Biochemist: Which surface of this LysR family transcriptional regulator from Streptomycetaceae does our 94-residue minibinder cover?

Target: MLELRHFQVLRAIAHEGSLAGAARALRYTQPTVTYHLTTLESHFGAPLFHRGPRGAALTEVGKALLPHAEAVDFRPPIAPRATRASSTWPP

Starting binder: SLSAEVQLKIAETFSNIAAEELKELQEAHARGIPAATKQDLLRVIRSIESLERMLASVEANNPDDPKVQRKAKRLLRRLAKLRPGKEKLAKAVQ

Structure prediction before any mutation:
Amino acid sequence: MLELRHFQVLRAIAHEGSLAGAARALRYTQPTVTYHLTTLESHFGAPLFHRGPRGAALTEVGKALLPHAEAVDFRPPIAPRATRASSTWPP
Amino acid sequence: SLSAEVQLKIAETFSNIAAEELKELQEAHARGIPAATKQDLLRVIRSIESLERMLASVEANNPDDPKVQRKAKRLLRRLAKLRPGKEKLAKAVQ
Repeated sequence: MLELRHFQVLRAIAHEGSLAGAARALRYTQPTVTYHLTTLESHFGAPLFHRGPRGAALTEVGKALLPHAEAVDFRPPIAPRATRASSTWPP
Repeated sequence: SLSAEVQLKIAETFSNIAAEELKELQEAHARGIPAATKQDLLRVIRSIESLERMLASVEANNPDDPKVQRKAKRLLRRLAKLRPGKEKLAKAVQ
């Protein structure tokens, strides 16, 4: 059900401070980022970010999840694809 | 503050993922294949220990809820089965 890419989306939004920034970093569309975030929020039954005009900040649930998401995304060469976008996504 | 339901869902989700990752790391170590750094393994171990603390807190805060008690105890038993493997790998990895 949940995949590594869902937690990669969580980490990217937390790092970039916005859904748009995460989309750019992951080379996803913003609707795709929103879809994965919605999947996570449905799974946990709670919002993971407070969203507003200044961007996105972690909720208490988001803060609780983030260290665990970071722990499971540790194995090279299976690291998050954001830094390897050129090998997975055009250009 | 996190509800008991959310905390149990976090612990269940990540206990399953951590068990799978540790199993893969143990199999790679047995074959002499470097699959992760010591730092990576320590992060998984710290995650497991944090989940154990979360579950203990959920038990303490919900003493009269038998569904919460049963699920927390089941997840704690699952995490306890991972301790010998994570300790062996932590000792072997440098």

Structural biologist: A largely hydrophobic patch, including the target's helical Phe7, Phe44, Leu65, His68 and Val72 and its loop residue Phe74. The binder's first two helices lie across it. All structures and outcomes here are predictions, with no measured affinities behind them. Each design is made from, and compared with, the best so far, the baseline.

Biochemist: What happens with F14L, E21I and A35N?

Structural biologist: That design comes out behind in the prediction. On binder helix 1, Phe14 touches target Phe7, Leu65, His68, Ala69 and Val72; the smaller leucine keeps only Phe7 and His68. Binder Ile21 adds a contact with target Val72, and loop position 35 makes no lasting contact. Poorer filling at 14 is a plausible cause, though not isolated.

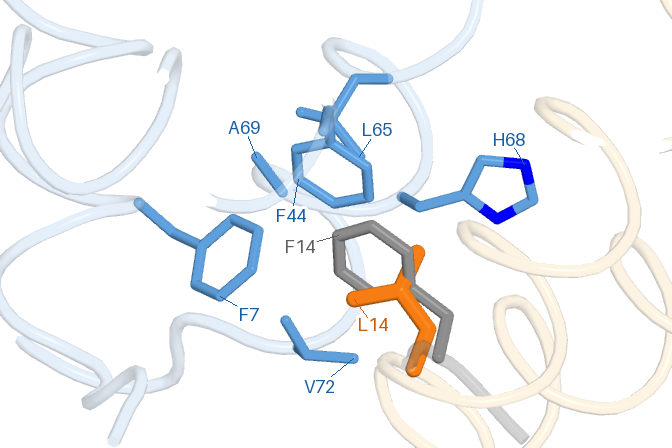
F14L, with the old side chain gray, the new one orange, and target residues including Phe7, Leu65 and His68 blue. The close-ups each come from a single predicted structure, whose polar contacts are dashed; only those that persist from model to model count as bonds in the text.

Biochemist: And K9L, on helix 1?

Structural biologist: It scores level with the baseline and isn't kept. Either side chain rests against target His43 and Phe44, suggesting that lysine contributes through its hydrocarbon stem.

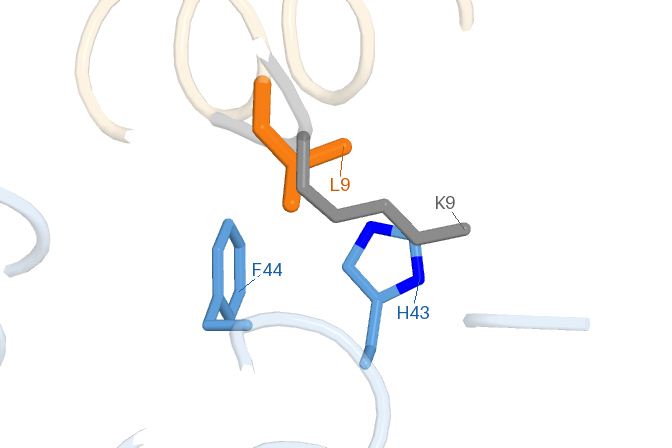
K9L beside target His43 and Phe44.

Biochemist: How about I17V with R43M?

Structural biologist: The prediction hardly moves, so the baseline stays. On helix 1, the shorter Val17 keeps target Val72 but loses Phe7. On helix 2, Met43 meets target Ala71 as arginine does.

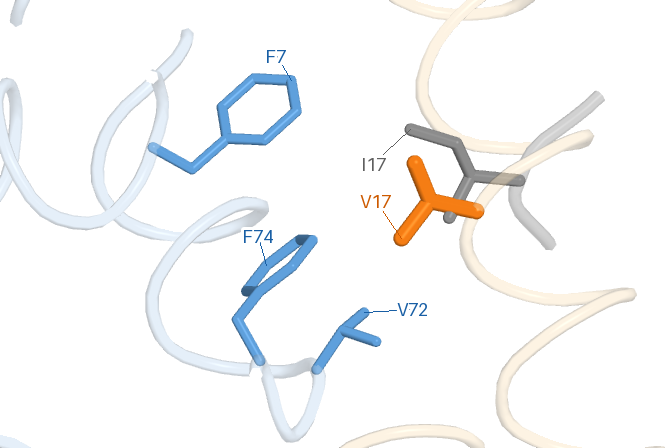
I17V near target Phe7, Val72 and Phe74.

Biochemist: What do L2N, K9N and F14G do?

Structural biologist: The design scores far below the baseline, and no reliable bound arrangement emerges. In the baseline, binder loop residue Leu2 covers target Glu60 and Val61. Making it polar, shortening residue 9 and deleting the ring at 14 probably removes too much nonpolar surface.

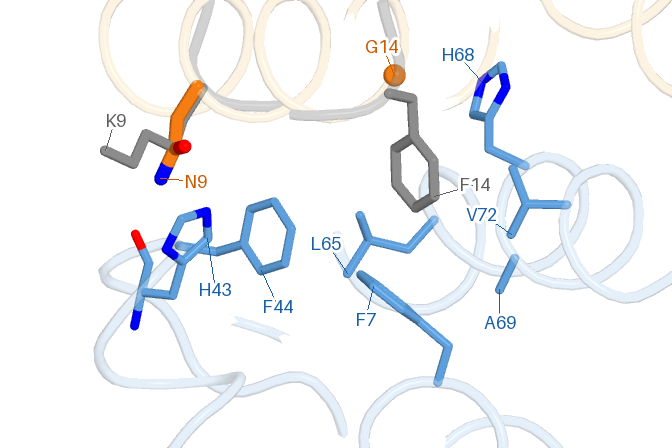
F14G and K9N, overlaid on the earlier design's pose, near target Phe7, His43 and His68.

Biochemist: And F14L with D40I and L51Q?

Structural biologist: The modelled interface deteriorates sharply. Leu14 again reaches only target Phe7 and His68. On binder helix 2, position 40 lets go of target Phe74, and polar Gln51 only grazes His68. The binder shifts, and its Val44 also loses Phe74.

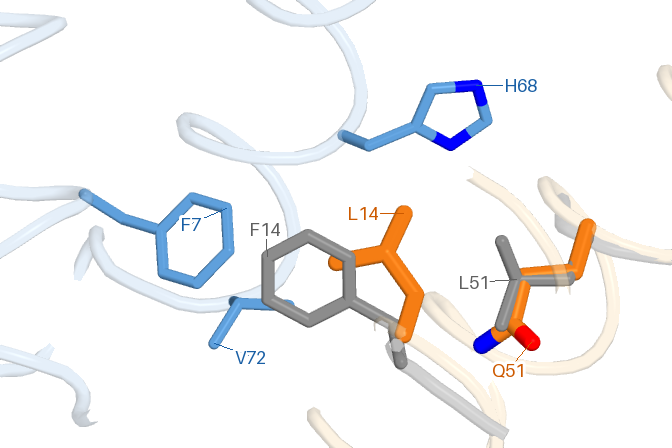
F14L and L51Q near target Phe7, His68 and Val72, with the old binder overlaid on the new pose.

Biochemist: What about E21R and E87I?

Structural biologist: This design comes out ahead in the prediction and becomes the baseline. Arg21, on helix 1, retains target Phe74 and hydrogen-bonds to the Val72 backbone. Arginine can donate to a carbonyl, as glutamate cannot, which may explain the gain. Ile87 on helix 3 has no stable target contact, but could contribute.

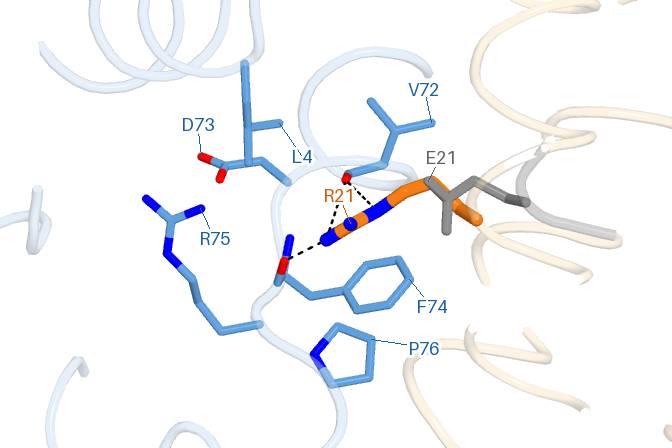
E21R near target Leu4, Val72 and Phe74.

Biochemist: How do I10F, D40E and S47E fare?

Structural biologist: The modelled interaction gets weaker. Phe10 on helix 1 adds target Ala64 and His68, Glu40 keeps Phe74, and Glu47 on helix 2 preserves the hydrogen bond to His68. However, binder Arg43 loses target Ala71 and binder Leu51 loses His68, so the larger side chains may displace their neighbours.

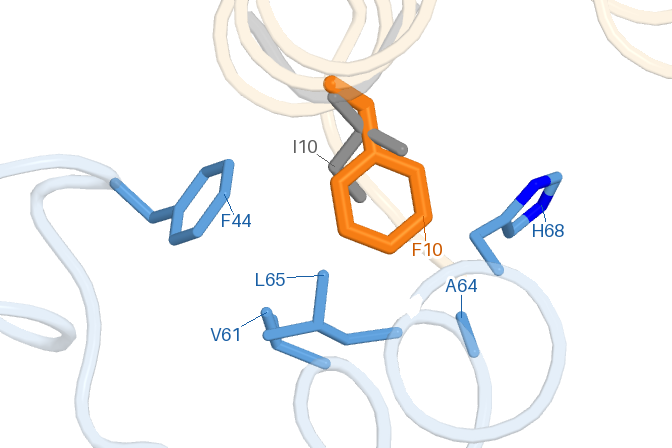
I10F among target Phe44, Ala64, Leu65 and His68.

Biochemist: And K9D with I10Q?

Structural biologist: It is expected to be a much weaker binder, with no trustworthy placement. The original residues cover target His43, Phe44 and Leu65, a mostly nonpolar surface that probably compensates poorly for stripping water from a carboxylate and an amide.

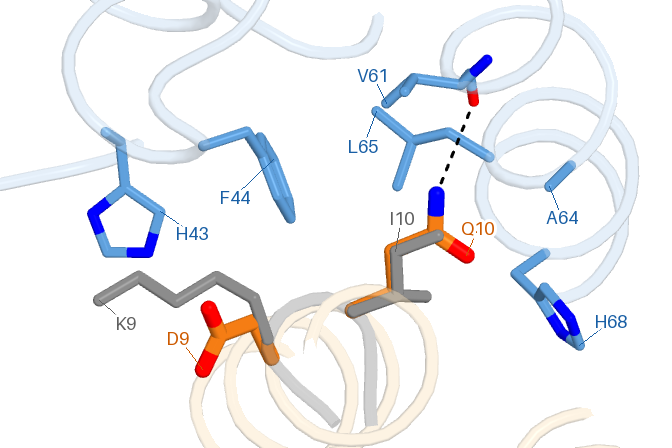
I10Q and K9D near target His43, Phe44 and Leu65.

Biochemist: What does K86A do alone?

Structural biologist: It scores above the baseline and is carried forward. Position 86, on helix 3, has no persistent target contact either way. Binder loop residue Ala36 now meets target Phe74, but the contacts don't reveal how the mutation helps.

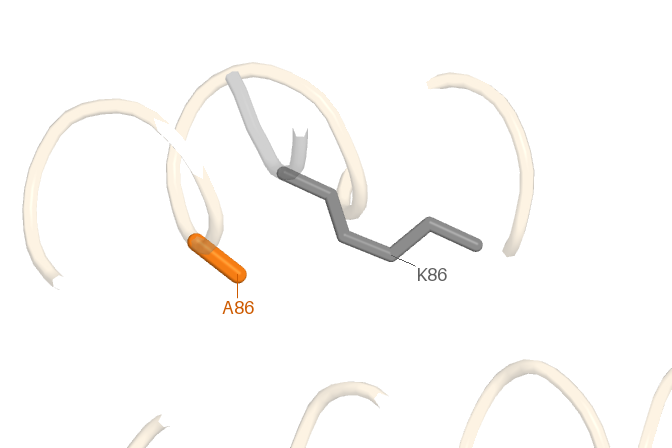
K86A, with no target residue close enough to draw.

Biochemist: And A60R?

Structural biologist: The predicted result is essentially unchanged, so it isn't adopted. Neither residue at this helix 2 position engages the target, although binder Ala36 loses target Phe74.

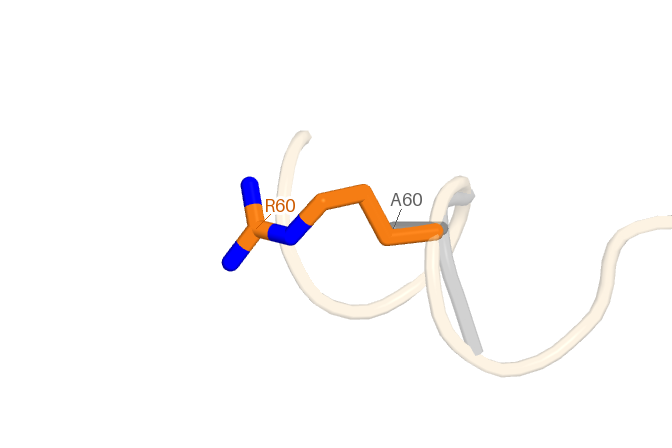
A60R, with the old binder overlaid on the new pose and no target residue nearby.

Biochemist: What about F14H and R21S?

Structural biologist: The design falls far behind in the prediction. The more polar His14 retains only target His68. Ser21 still touches target Phe74, but gives up arginine's contact with Leu4 and its bond to the Val72 backbone. Either loss could matter.

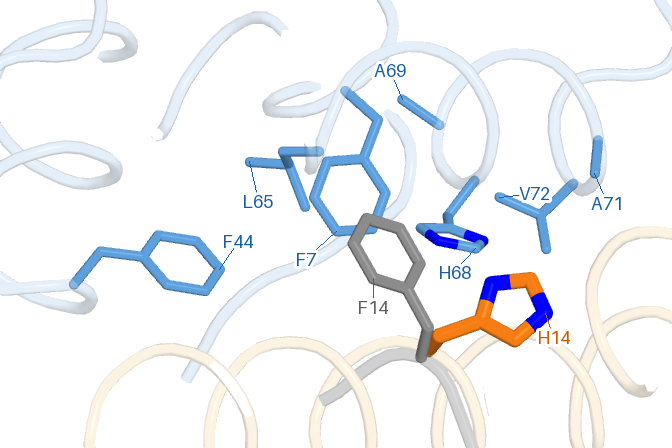
F14H near target Phe7, Leu65, His68 and Val72.

Biochemist: And F14D with A18D?

Structural biologist: The modelled interaction gets much weaker, and the binder's position is uncertain. Ala18 on helix 1 originally just brushes target Val72. Both mutations would bring negative charge to a hydrophobic surface, which is probably costly.

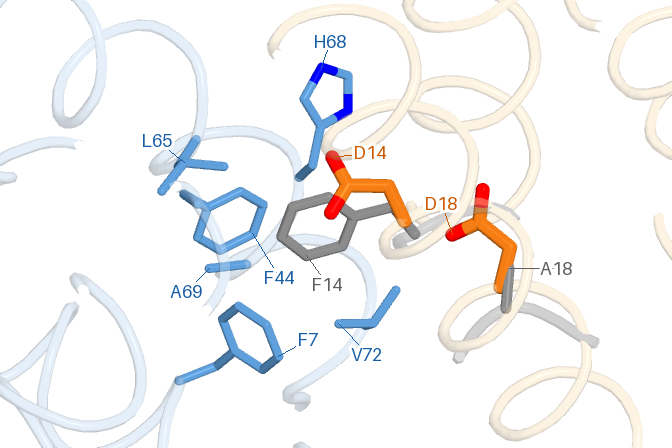
F14D and A18D, overlaid on the earlier design's pose, near target Phe7, Leu65 and Val72.

Biochemist: How does K9Q with F14H compare?

Structural biologist: It scores far below the baseline. Gln9 hydrogen-bonds to target His43, and His14 to the target's His68 backbone, but position 14 loses Phe7, Leu65, Ala69 and Val72. The new bonds apparently cannot replace that packing.

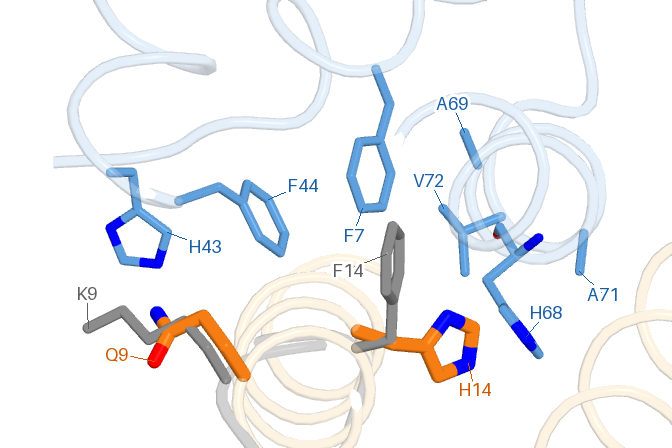
F14H and K9Q near target Phe7, His43 and His68.

Biochemist: What happens with F14K, D40E and V44S?

Structural biologist: Much weaker binding is expected, and no dependable pose is found. Lys14 would put a charge into the hydrophobic patch, while Ser44 removes nonpolar surface facing target Phe74. Their effects can't be separated.

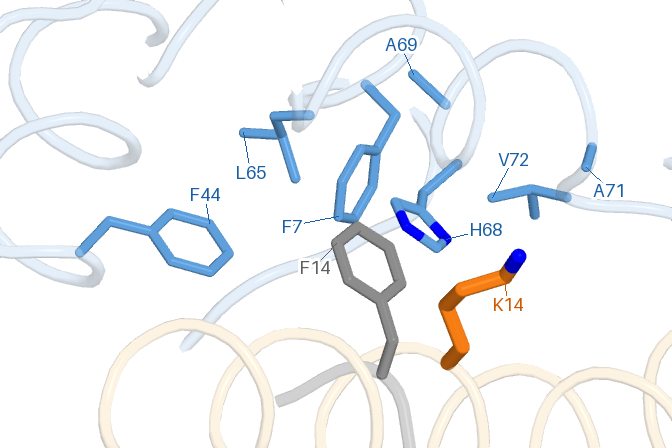
F14K near target Phe7, Leu65 and His68.

Biochemist: And T37L, R43K and S47A?

Structural biologist: The modelled interface deteriorates. Ala47 lacks the hydroxyl that bonds to target His68, and Lys43 only skims target Ala71, where arginine sits snugly. Loop position 37 stays unengaged. The helix 2 losses may outweigh contacts gained elsewhere.

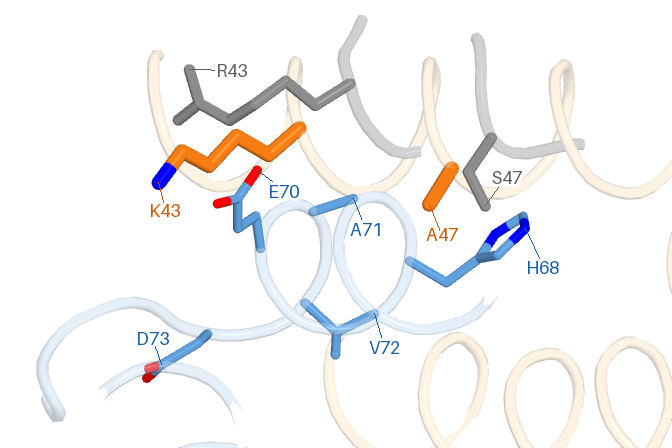
R43K and S47A near target His68, Ala71 and Asp73.

Biochemist: What about F14M, L25A and K38P?

Structural biologist: The modelled interface improves, making this the baseline. Flexible, nonpolar Met14 loses target Ala69 but holds Phe7, Leu65, His68 and Val72, perhaps reaching where branched leucine cannot. Ala25 on helix 1 still touches target Phe74, and binder Arg21 gains a hydrogen bond to that residue's backbone. Pro38, at the start of helix 2, makes no lasting contact. No single mutation can take the credit.

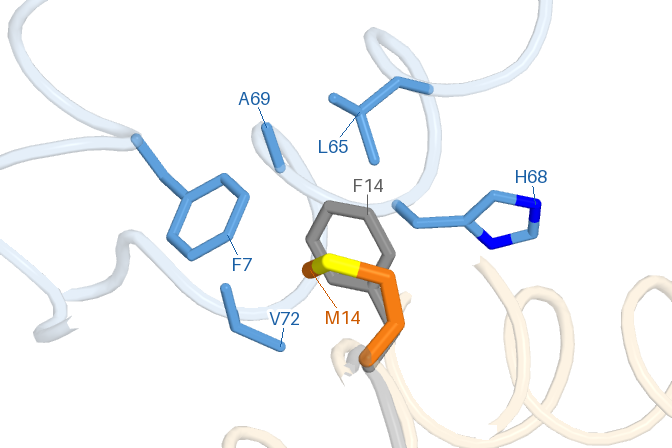
F14M near target Phe7, Leu65, His68 and Val72, with the old binder overlaid on the new pose.

Biochemist: And A35I?

Structural biologist: It comes out about even in the prediction and isn't retained. The larger loop residue reaches target Phe74, while binder Ser1 loses its backbone hydrogen bond to target Glu60.

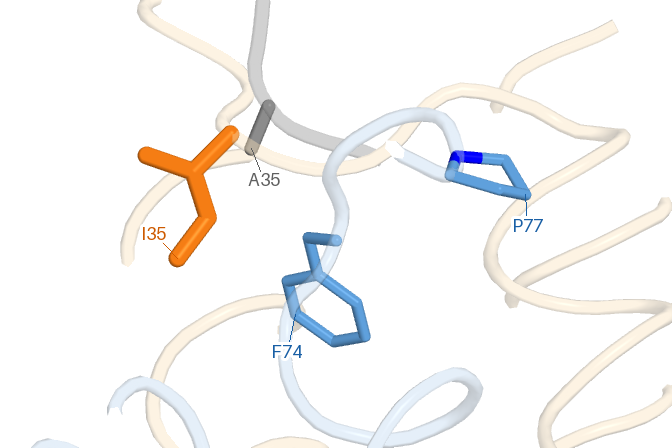
A35I beside target Phe74 and Pro77.

Biochemist: How do R21W and D40Q fare?

Structural biologist: The design is expected to be a weaker binder. Trp21 lies against target Val72 and Phe74 without arginine's backbone hydrogen bonds, and Gln40 loses Phe74. Binder Ile10, Thr13 and Met14 also shed contacts. Aromatic bulk seems a poor substitute for those bonds, though Gln40 may share responsibility.

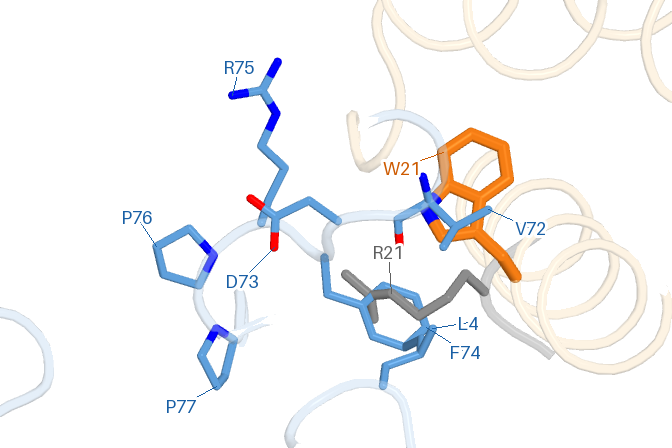
R21W near target Leu4, Val72 and Phe74.

Biochemist: Which design is best overall?

Structural biologist: The one carrying F14M, E21R, L25A, K38P, K86A and E87I. It comes out far ahead of the start in the prediction, with a confidently modelled interface.

Final binder: SLSAEVQLKIAETMSNIAAERLKEAQEAHARGIPAATPQDLLRVIRSIESLERMLASVEANNPDDPKVQRKAKRLLRRLAKLRPGAIKLAKAVQ

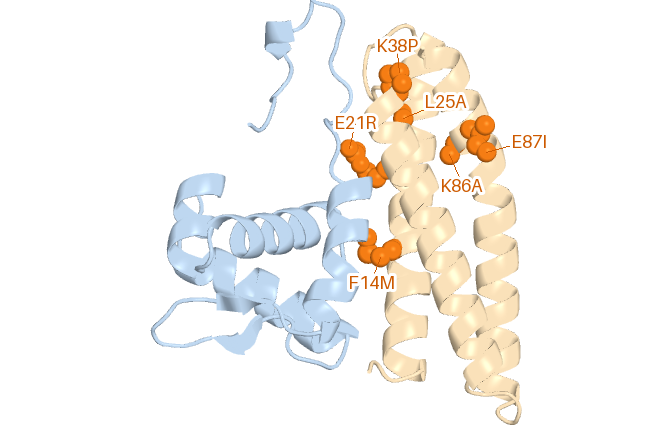
The final complex, with the target pale blue, the binder pale orange and side chains that differ from the start as orange spheres.

Biochemist: So what does this target want from a binder?

Structural biologist: The predictions favor a nonpolar face on helix 1: Ile10 against target Phe44 and Leu65, methionine or phenylalanine at 14 spanning Phe7, Leu65, His68 and Val72, and isoleucine or valine at 17. Position 9 accepts lysine or leucine. Around that face, they favor binder Arg21 bonding to the target backbone at Val72 and Phe74, binder Ser47 bonding to target His68, and binder Asp40 and Val44 against target Phe74.

They disfavor designs with leucine, glycine, histidine or a charge at 14, glutamine or phenylalanine at 10, and serine or tryptophan at 21. Those mutations all come with others, so the warning is firmest where it recurs: avoid losing the hydrophobic reach of position 14.